Interviewer: The target is a cyclase from Nitrospirota: MDMPTYMLMRLKVRDFFTWKKIYDTQLMKRIEVGLIEKYLFQGTDDTTEVTILYQAKDLARARAFSASPELRERMEKAGVVKGPEIYFLNSYSEAVAMASGF

The starting nanobody, numbered sequentially along its chain, is: QVQLVESGGGLVQAGGSLRLSCAASGIIFSIDAMGWYRQAPGKERELVAGIRIDSGPTYYADSVKGRFTISRDNAKNTVYLQMNSLKPEDTAVYYCAAVSLRRDAIIYWGQGTQVTVSS

Co-folded model of the target and the binder:
Amino acid sequence: MDMPTYMLMRLKVRDFFTWKKIYDTQLMKRIEVGLIEKYLFQGTDDTTEVTILYQAKDLARARAFSASPELRERMEKAGVVKGPEIYFLNSYSEAVAMASGF
Amino acid sequence: QVQLVESGGGLVQAGGSLRLSCAASGIIFSIDAMGWYRQAPGKERELVAGIRIDSGPTYYADSVKGRFTISRDNAKNTVYLQMNSLKPEDTAVYYCAAVSLRRDAIIYWGQGTQVTVSS
């Protein structure tokens, strides 16, 4: 039984809307590597602090993408000034629900 | 579900232009982005250009920026790729792709159209 896998990404951007415009152009690339945005958060005290939770349908591709020079270059062009910090996570609560079968 | 039909490929001399079309049919209201990939012999398939359907942001690979333009006619559910200043390096099979985020994100693929740029 496969555990649902996620990627959490935290970053600081120079300007949210400039970053968001470039981020939105990357939808096809994200889906290609199996990353599906579940939540895009802004810090309550600082909207340039961005946290994104993705479902990772293909963990190997997501890991390769997250480590790629292409992502790093894209992040710099989009105005990312800190991060990204990237964490790969399993959903314990979903795994328990799936294993119950009922 | 969603069917994608490409047209407009062919043989062209370097420096020339071609316009690719991709007509989408089926359950198309769920499409969130459309775009073009290409695959040259011996190379991996690469995303060349993409467009978000509802908001319009466009993506271009660095190798085609300034030469290729993606556009969409929402009334006809058709996406176009205008390819100018073509180079032999642009020779590839070009695939239309569409992404739907509904439930389980799905990529739909066309059959591909050959573009050959001769020197």

Designer: All structures and binding outcomes here are computed by a model, and none is measured experimentally.

Interviewer: What does R52V, in CDR2, do?

Designer: Predicted affinity is lower, and the model cannot place the variant reliably. The binder's Arg52 hydrogen-bonds to the backbone of the target's Asp24 and rests against Leu27, though near the like-charged Arg30. Valine cannot make that bond, which may matter in this design.

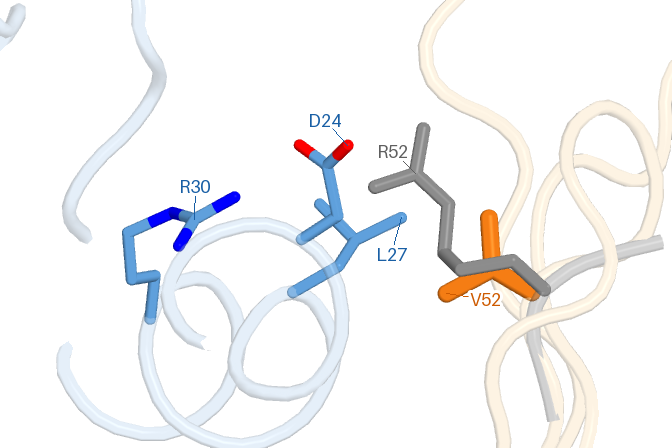
R52V is laid onto the earlier pose by the target's Asp24, Leu27 and Arg30, with the old side chain gray, the new orange and target residues blue. These views use one predicted model apiece and draw its polar contacts as dashes; the description keeps to bonds found in a majority of the models.

Interviewer: And T58A in CDR2 with A105G in CDR3?

Designer: The pair comes out ahead in the prediction and becomes the working design. Position 58 grazes the target's Thr25 either way. Ala105 sits against the target's Ile31 and Ile36 and makes a backbone hydrogen bond to Lys57, whereas glycine only brushes the isoleucines. Meanwhile the binder's Leu47, Arg52 and Pro57 gain contact with the target's Lys29, Asp24 and Lys21 respectively, and Arg52 loses its backbone bond. The binder may be settling differently, but neither change can be credited alone.

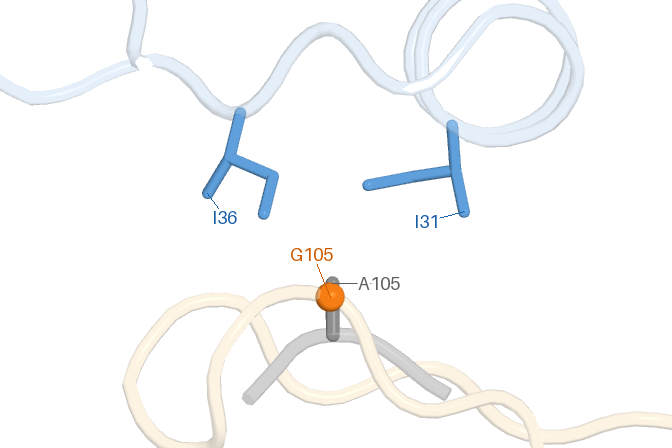
A105G is shown beside the target's Ile31 and Ile36.

Interviewer: How about A97L, at the base of CDR3?

Designer: It falls far behind in the prediction, with no dependable pose. Ala97 just reaches the target's Met28, and I infer there is too little room for leucine.

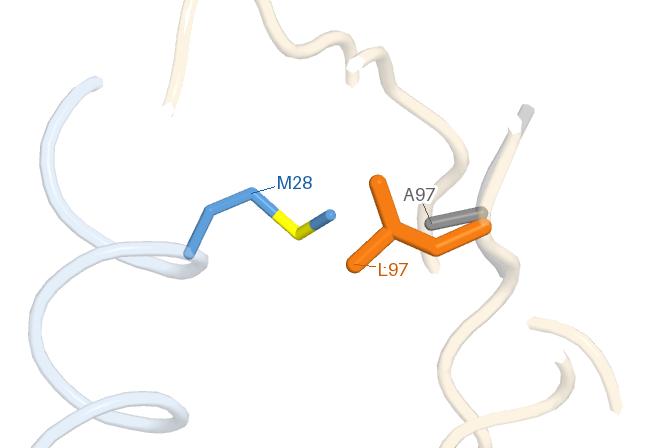
A97L is shown with the target's Met28.

Interviewer: What about M34L in CDR1 plus G105D?

Designer: Predicted affinity is much lower, and the placement is uncertain. The binder's Met34 only skims the target's Met28. Aspartate at 105 would put a charge by the target's greasy Ile31 and Ile36, a plausible cost, though either change could be responsible.

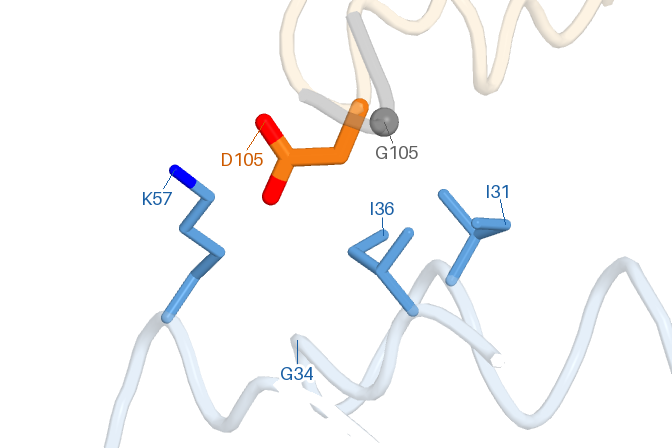
G105D is shown near the target's Ile31, Gly34, Ile36 and Lys57.

Interviewer: Suppose CDR2 takes P57R and Y59S.

Designer: That comes out far behind, without a trustworthy predicted complex. The binder's Pro57 lies against the target's Lys21 and Thr25, and Tyr59 covers Thr25, Gln26 and Lys29. Serine gives up the broad ring, while arginine brings positive charge toward a lysine. Both could hurt.

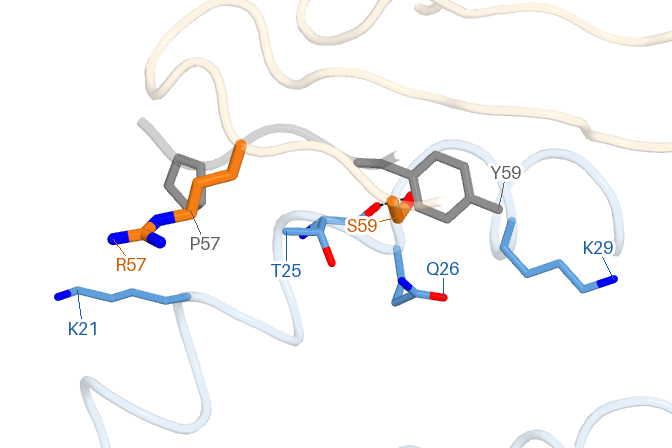
Y59S and P57R are shown with the target's Lys21, Thr25, Gln26 and Lys29.

Interviewer: What happens with R52F, L101G and D104P together?

Designer: Predicted affinity is far lower, and no pose is convincing. The binder's Arg52 contacts the target's Asp24 and Leu27, Leu101 meets Leu27 and Ile36, and Asp104 forms a salt bridge with Lys57. The variant removes a hydrophobic side chain and that bridge, and proline constrains CDR3, so there are several suspects.

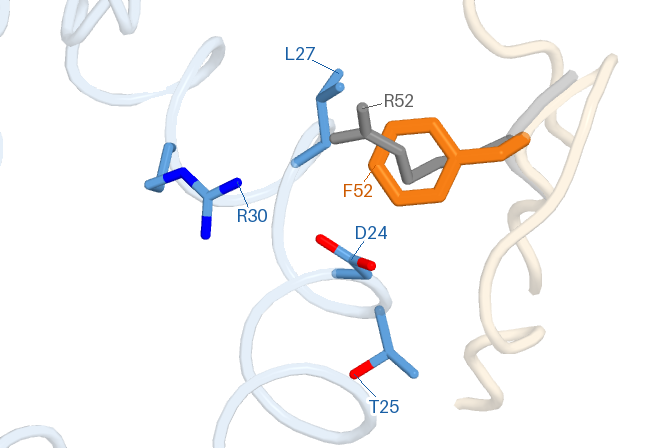
R52F is overlaid on the earlier pose near the target's Asp24, Thr25, Leu27 and Arg30.

Interviewer: And P57A by itself?

Designer: Predicted affinity is higher, so this is the new working design. Where proline touches the target's Lys21 and Thr25, alanine touches Asp24 and Thr25. The binder's Ala33 also reaches the target's Leu27, although some other contacts lapse. A smaller, less rigid residue may let CDR2 fit the helix better.

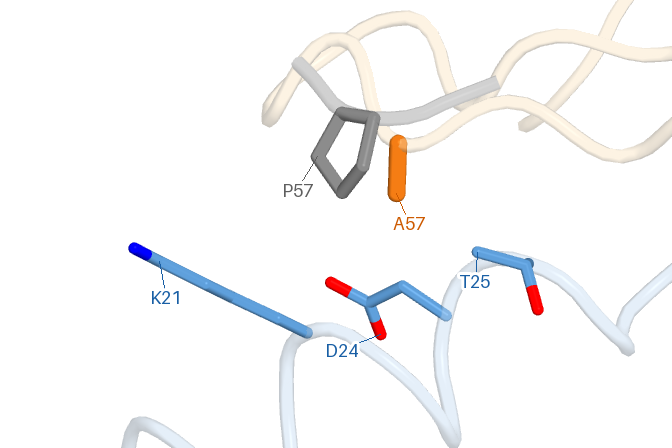
P57A is shown with the target's Lys21, Asp24 and Thr25.

Interviewer: How does S55Y, in the same loop, fare?

Designer: It lands far behind in the prediction. The binder's Ser55 hydrogen-bonds to the target's Asp24, but tyrosine hardly meets that residue, and the binder's Ala57 loses touch with it too. The ring is probably too long to position its hydroxyl there.

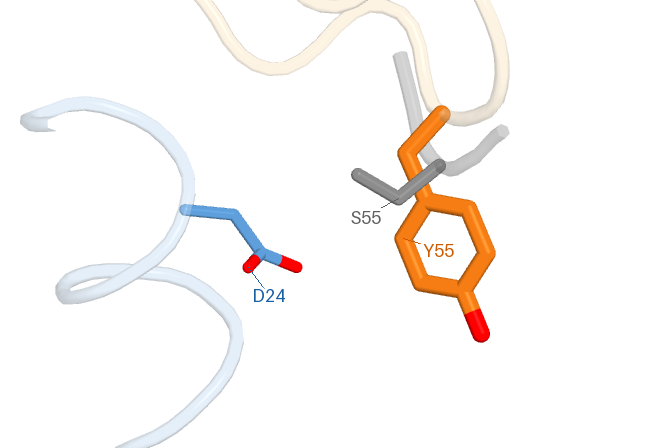
S55Y is shown beside the target's Asp24.

Interviewer: What about V99L in CDR3?

Designer: Predicted affinity is much lower. Val99 nestles among the target's Leu27, Met28 and Ile31. Leucine loses Met28, and the hydrogen bond from the binder's Tyr37 to the target's Glu32 disappears. Both side chains are hydrophobic, so shape seems decisive: the longer one may nudge the binder out of position.

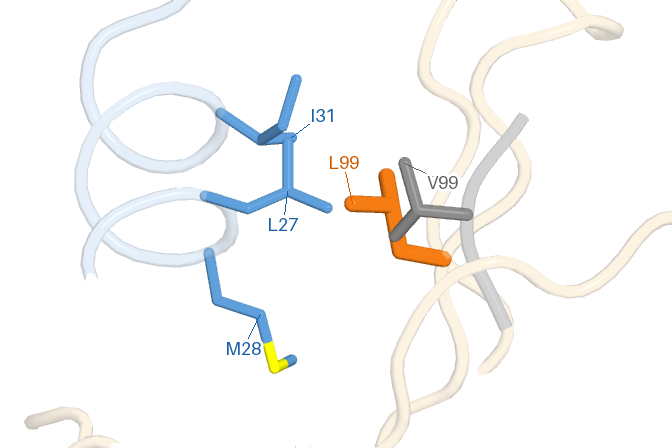
V99L is shown with the target's Leu27, Met28 and Ile31.

Interviewer: And Y59P?

Designer: In the prediction it comes out far behind. Tyr59 spans the target's Thr25 and Lys29, while proline keeps only Thr25. The binder's Ala33 also parts from the target's Leu27 and Met28, and Leu47 from Lys29. Losing the ring, or distorting the backbone, apparently loosens the wider interface.

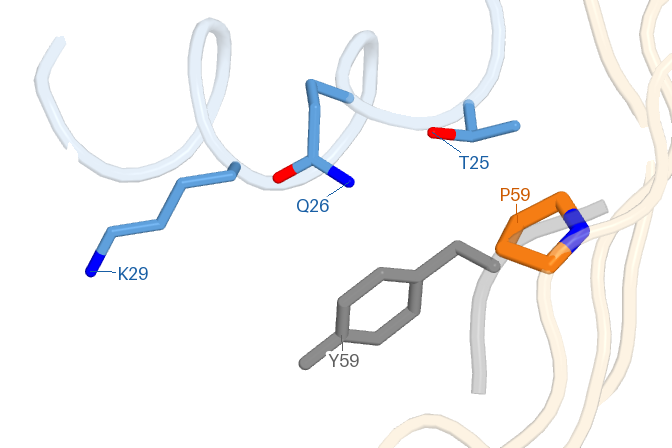
Y59P is shown near the target's Thr25, Gln26 and Lys29.

Interviewer: What if G35N, in CDR1, comes with D104L and G105R?

Designer: Predicted affinity is far lower, and the model settles on no reliable arrangement. The binder's Gly35 lies just by the target's Met28, and Gly105 by Ile31 and Ile36, so both replacements could crowd the interface. Leucine also cannot keep Asp104's salt bridge, now with the target's Lys38. These effects cannot be separated.

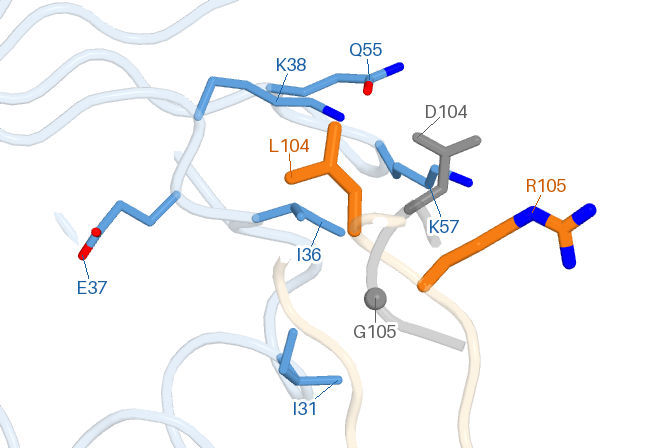
D104L and G105R are laid onto the earlier pose near the target's Ile31, Ile36, Glu37, Lys38, Gln55 and Lys57.

Interviewer: How about G35T, A57P and L101F?

Designer: They come out far behind in the prediction, and the pose is doubtful. Threonine adds bulk near the target's Met28, proline undoes the earlier favorable change by Asp24 and Thr25, and phenylalanine replaces a leucine resting on Leu27. Any of them might contribute.

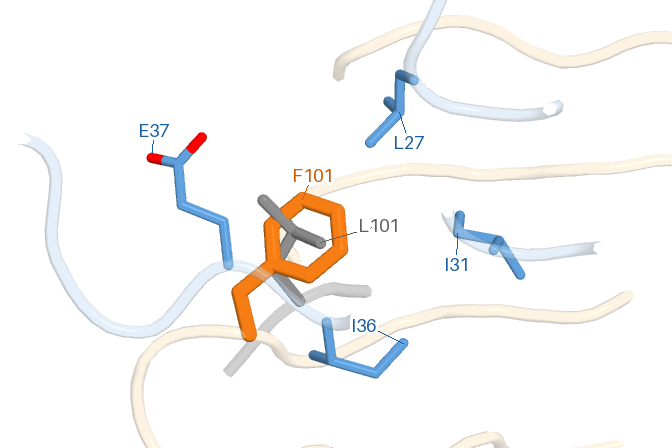
L101F is shown with the target's Leu27, Ile31, Ile36 and Glu37.

Interviewer: What do I28T and F29S, in CDR1, do alongside S55N?

Designer: This variant comes out ahead in the prediction and takes over as the working design. The binder's positions 28 and 29 become polar, with no lasting target contact before or after. Asn55 keeps serine's hydrogen bond to the target's Asp24. The binder's Leu101 regains the target's Ile36, and Asp54 is no longer close to the like-charged Asp24. That might help, but the contacts don't show which change matters.

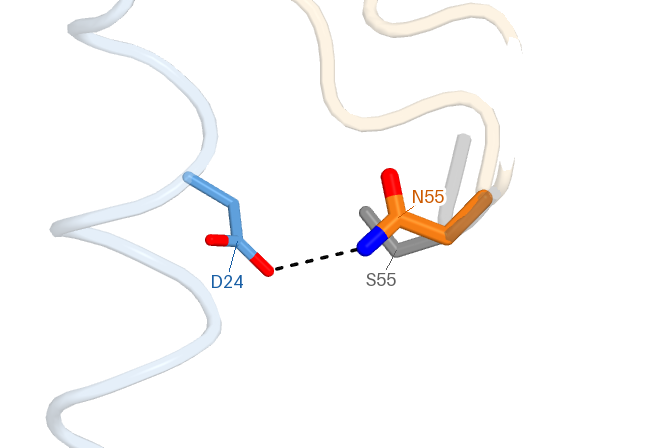
S55N is shown beside the target's Asp24.

Interviewer: And M34T?

Designer: Predicted affinity is about the same, so the working design keeps methionine. Either residue only grazes the target's Met28. The salt bridge from the binder's Asp104 to the target's Lys38 goes, suggesting it is dispensable.

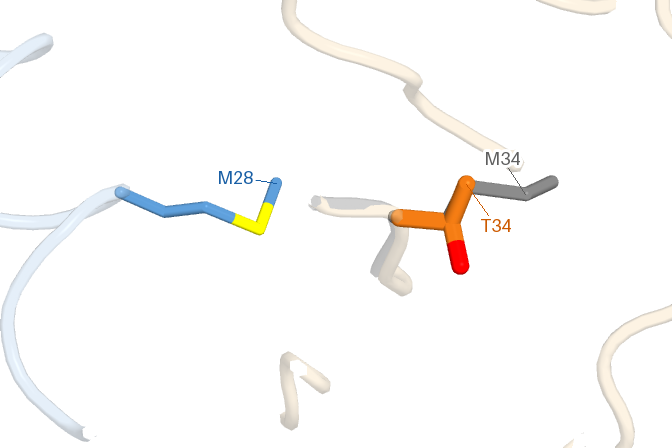
M34T is shown with the target's Met28.

Interviewer: What about G105F?

Designer: Predicted affinity is much lower. Glycine merely brushes the target's Ile31 and Ile36, while phenylalanine presses against both, plus Gly34 and Lys57. However, the binder's Ala33 and Val99 lose the target's Leu27, and Leu101 loses Ile36. The ring seems to win its contacts by displacing more useful ones.

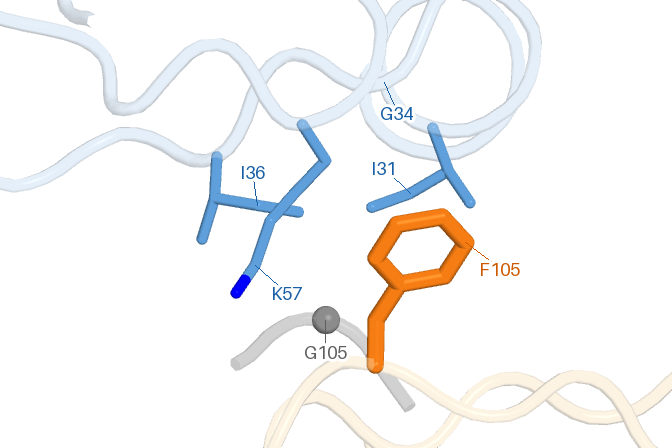
G105F is shown among the target's Ile31, Gly34, Ile36 and Lys57.

Interviewer: How does M34T combine with R52V?

Designer: The pair is roughly level in the prediction and is not carried forward. Thr34 still skims the target's Met28. Val52 keeps contact with the target's Asp24 and Leu27, shedding both arginine's salt bridge to Asp24 and its likely repulsion from Arg30. Those effects may cancel. Since R52V falls behind in the starting design, its cost appears to depend on the surrounding residues.

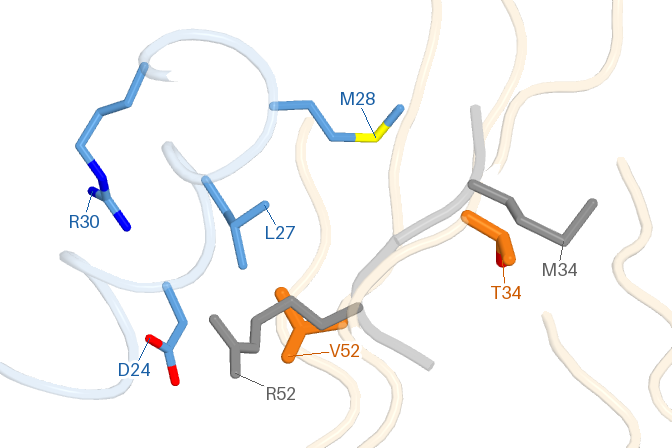
R52V and M34T are shown with the target's Asp24, Leu27, Met28 and Arg30.

Interviewer: And M34T with I53T, in CDR2?

Designer: Predicted affinity is essentially unchanged, and the working design stays. The binder's position 53 has no persistent target contact as either residue, and Thr34 remains at the fringe of the target's Met28. The binder's Asp104 swaps its salt bridge from the target's Lys38 to Lys57 with no evident effect.

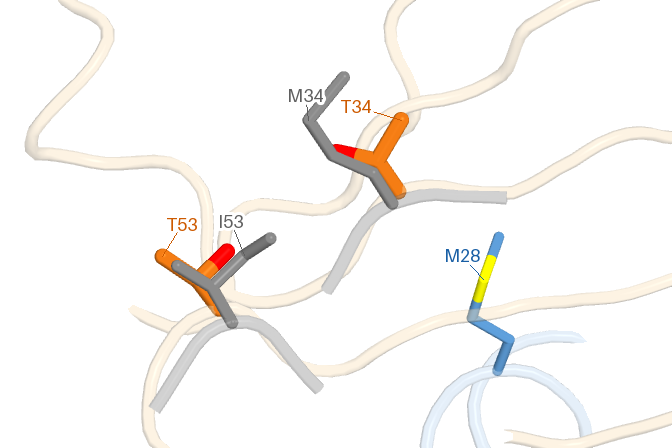
The M34T and I53T variant is shown near the target's Met28.

Interviewer: Which design is best overall?

Designer: The one carrying I28T, F29S, S55N, P57A, T58A and A105G. It comes out far ahead of the start in the prediction, with a confidently modelled interface.

Its sequence is: QVQLVESGGGLVQAGGSLRLSCAASGITSSIDAMGWYRQAPGKERELVAGIRIDNGAAYYADSVKGRFTISRDNAKNTVYLQMNSLKPEDTAVYYCAAVSLRRDGIIYWGQGTQVTVSS

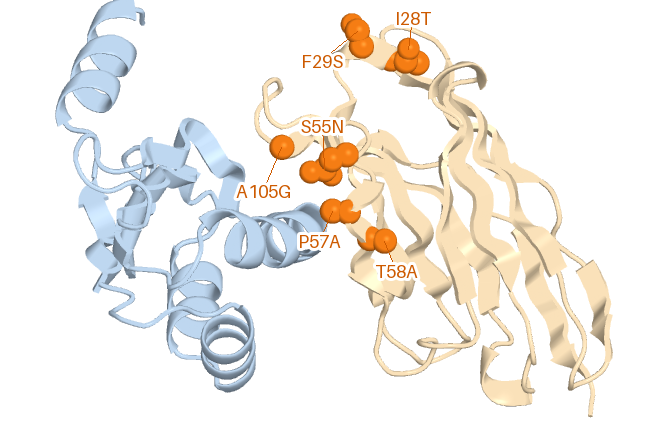
The whole final complex is shown with the target pale blue, the binder pale orange and side chains that differ from the start as orange spheres.

Interviewer: So what does this target want from a binder?

Designer: The predictions favor a close hydrophobic fit around the target's Leu27, Met28, Ile31 and Ile36, supplied by the binder's Ala33, Leu47, Val99, Leu101 and Ile107. Around that patch, they favor a short hydrogen-bonding residue at binder position 55 for the target's Asp24, alanine over proline at 57, Tyr59 across the target's Thr25 and Lys29, and Tyr37 bonding to Glu32. The binder's position 52 meets the target's Asp24 and Leu27, as arginine or, in a suitable setting, valine. Asp104's salt bridge looks optional, and binder positions 34 and 53 tolerate threonine.

They disfavor extra bulk at binder positions 55, 97, 99 and 105, and proline at 59. Gly35 is probably best kept too, though it is only changed in combinations. A larger side chain can touch more of this target and still lower predicted affinity.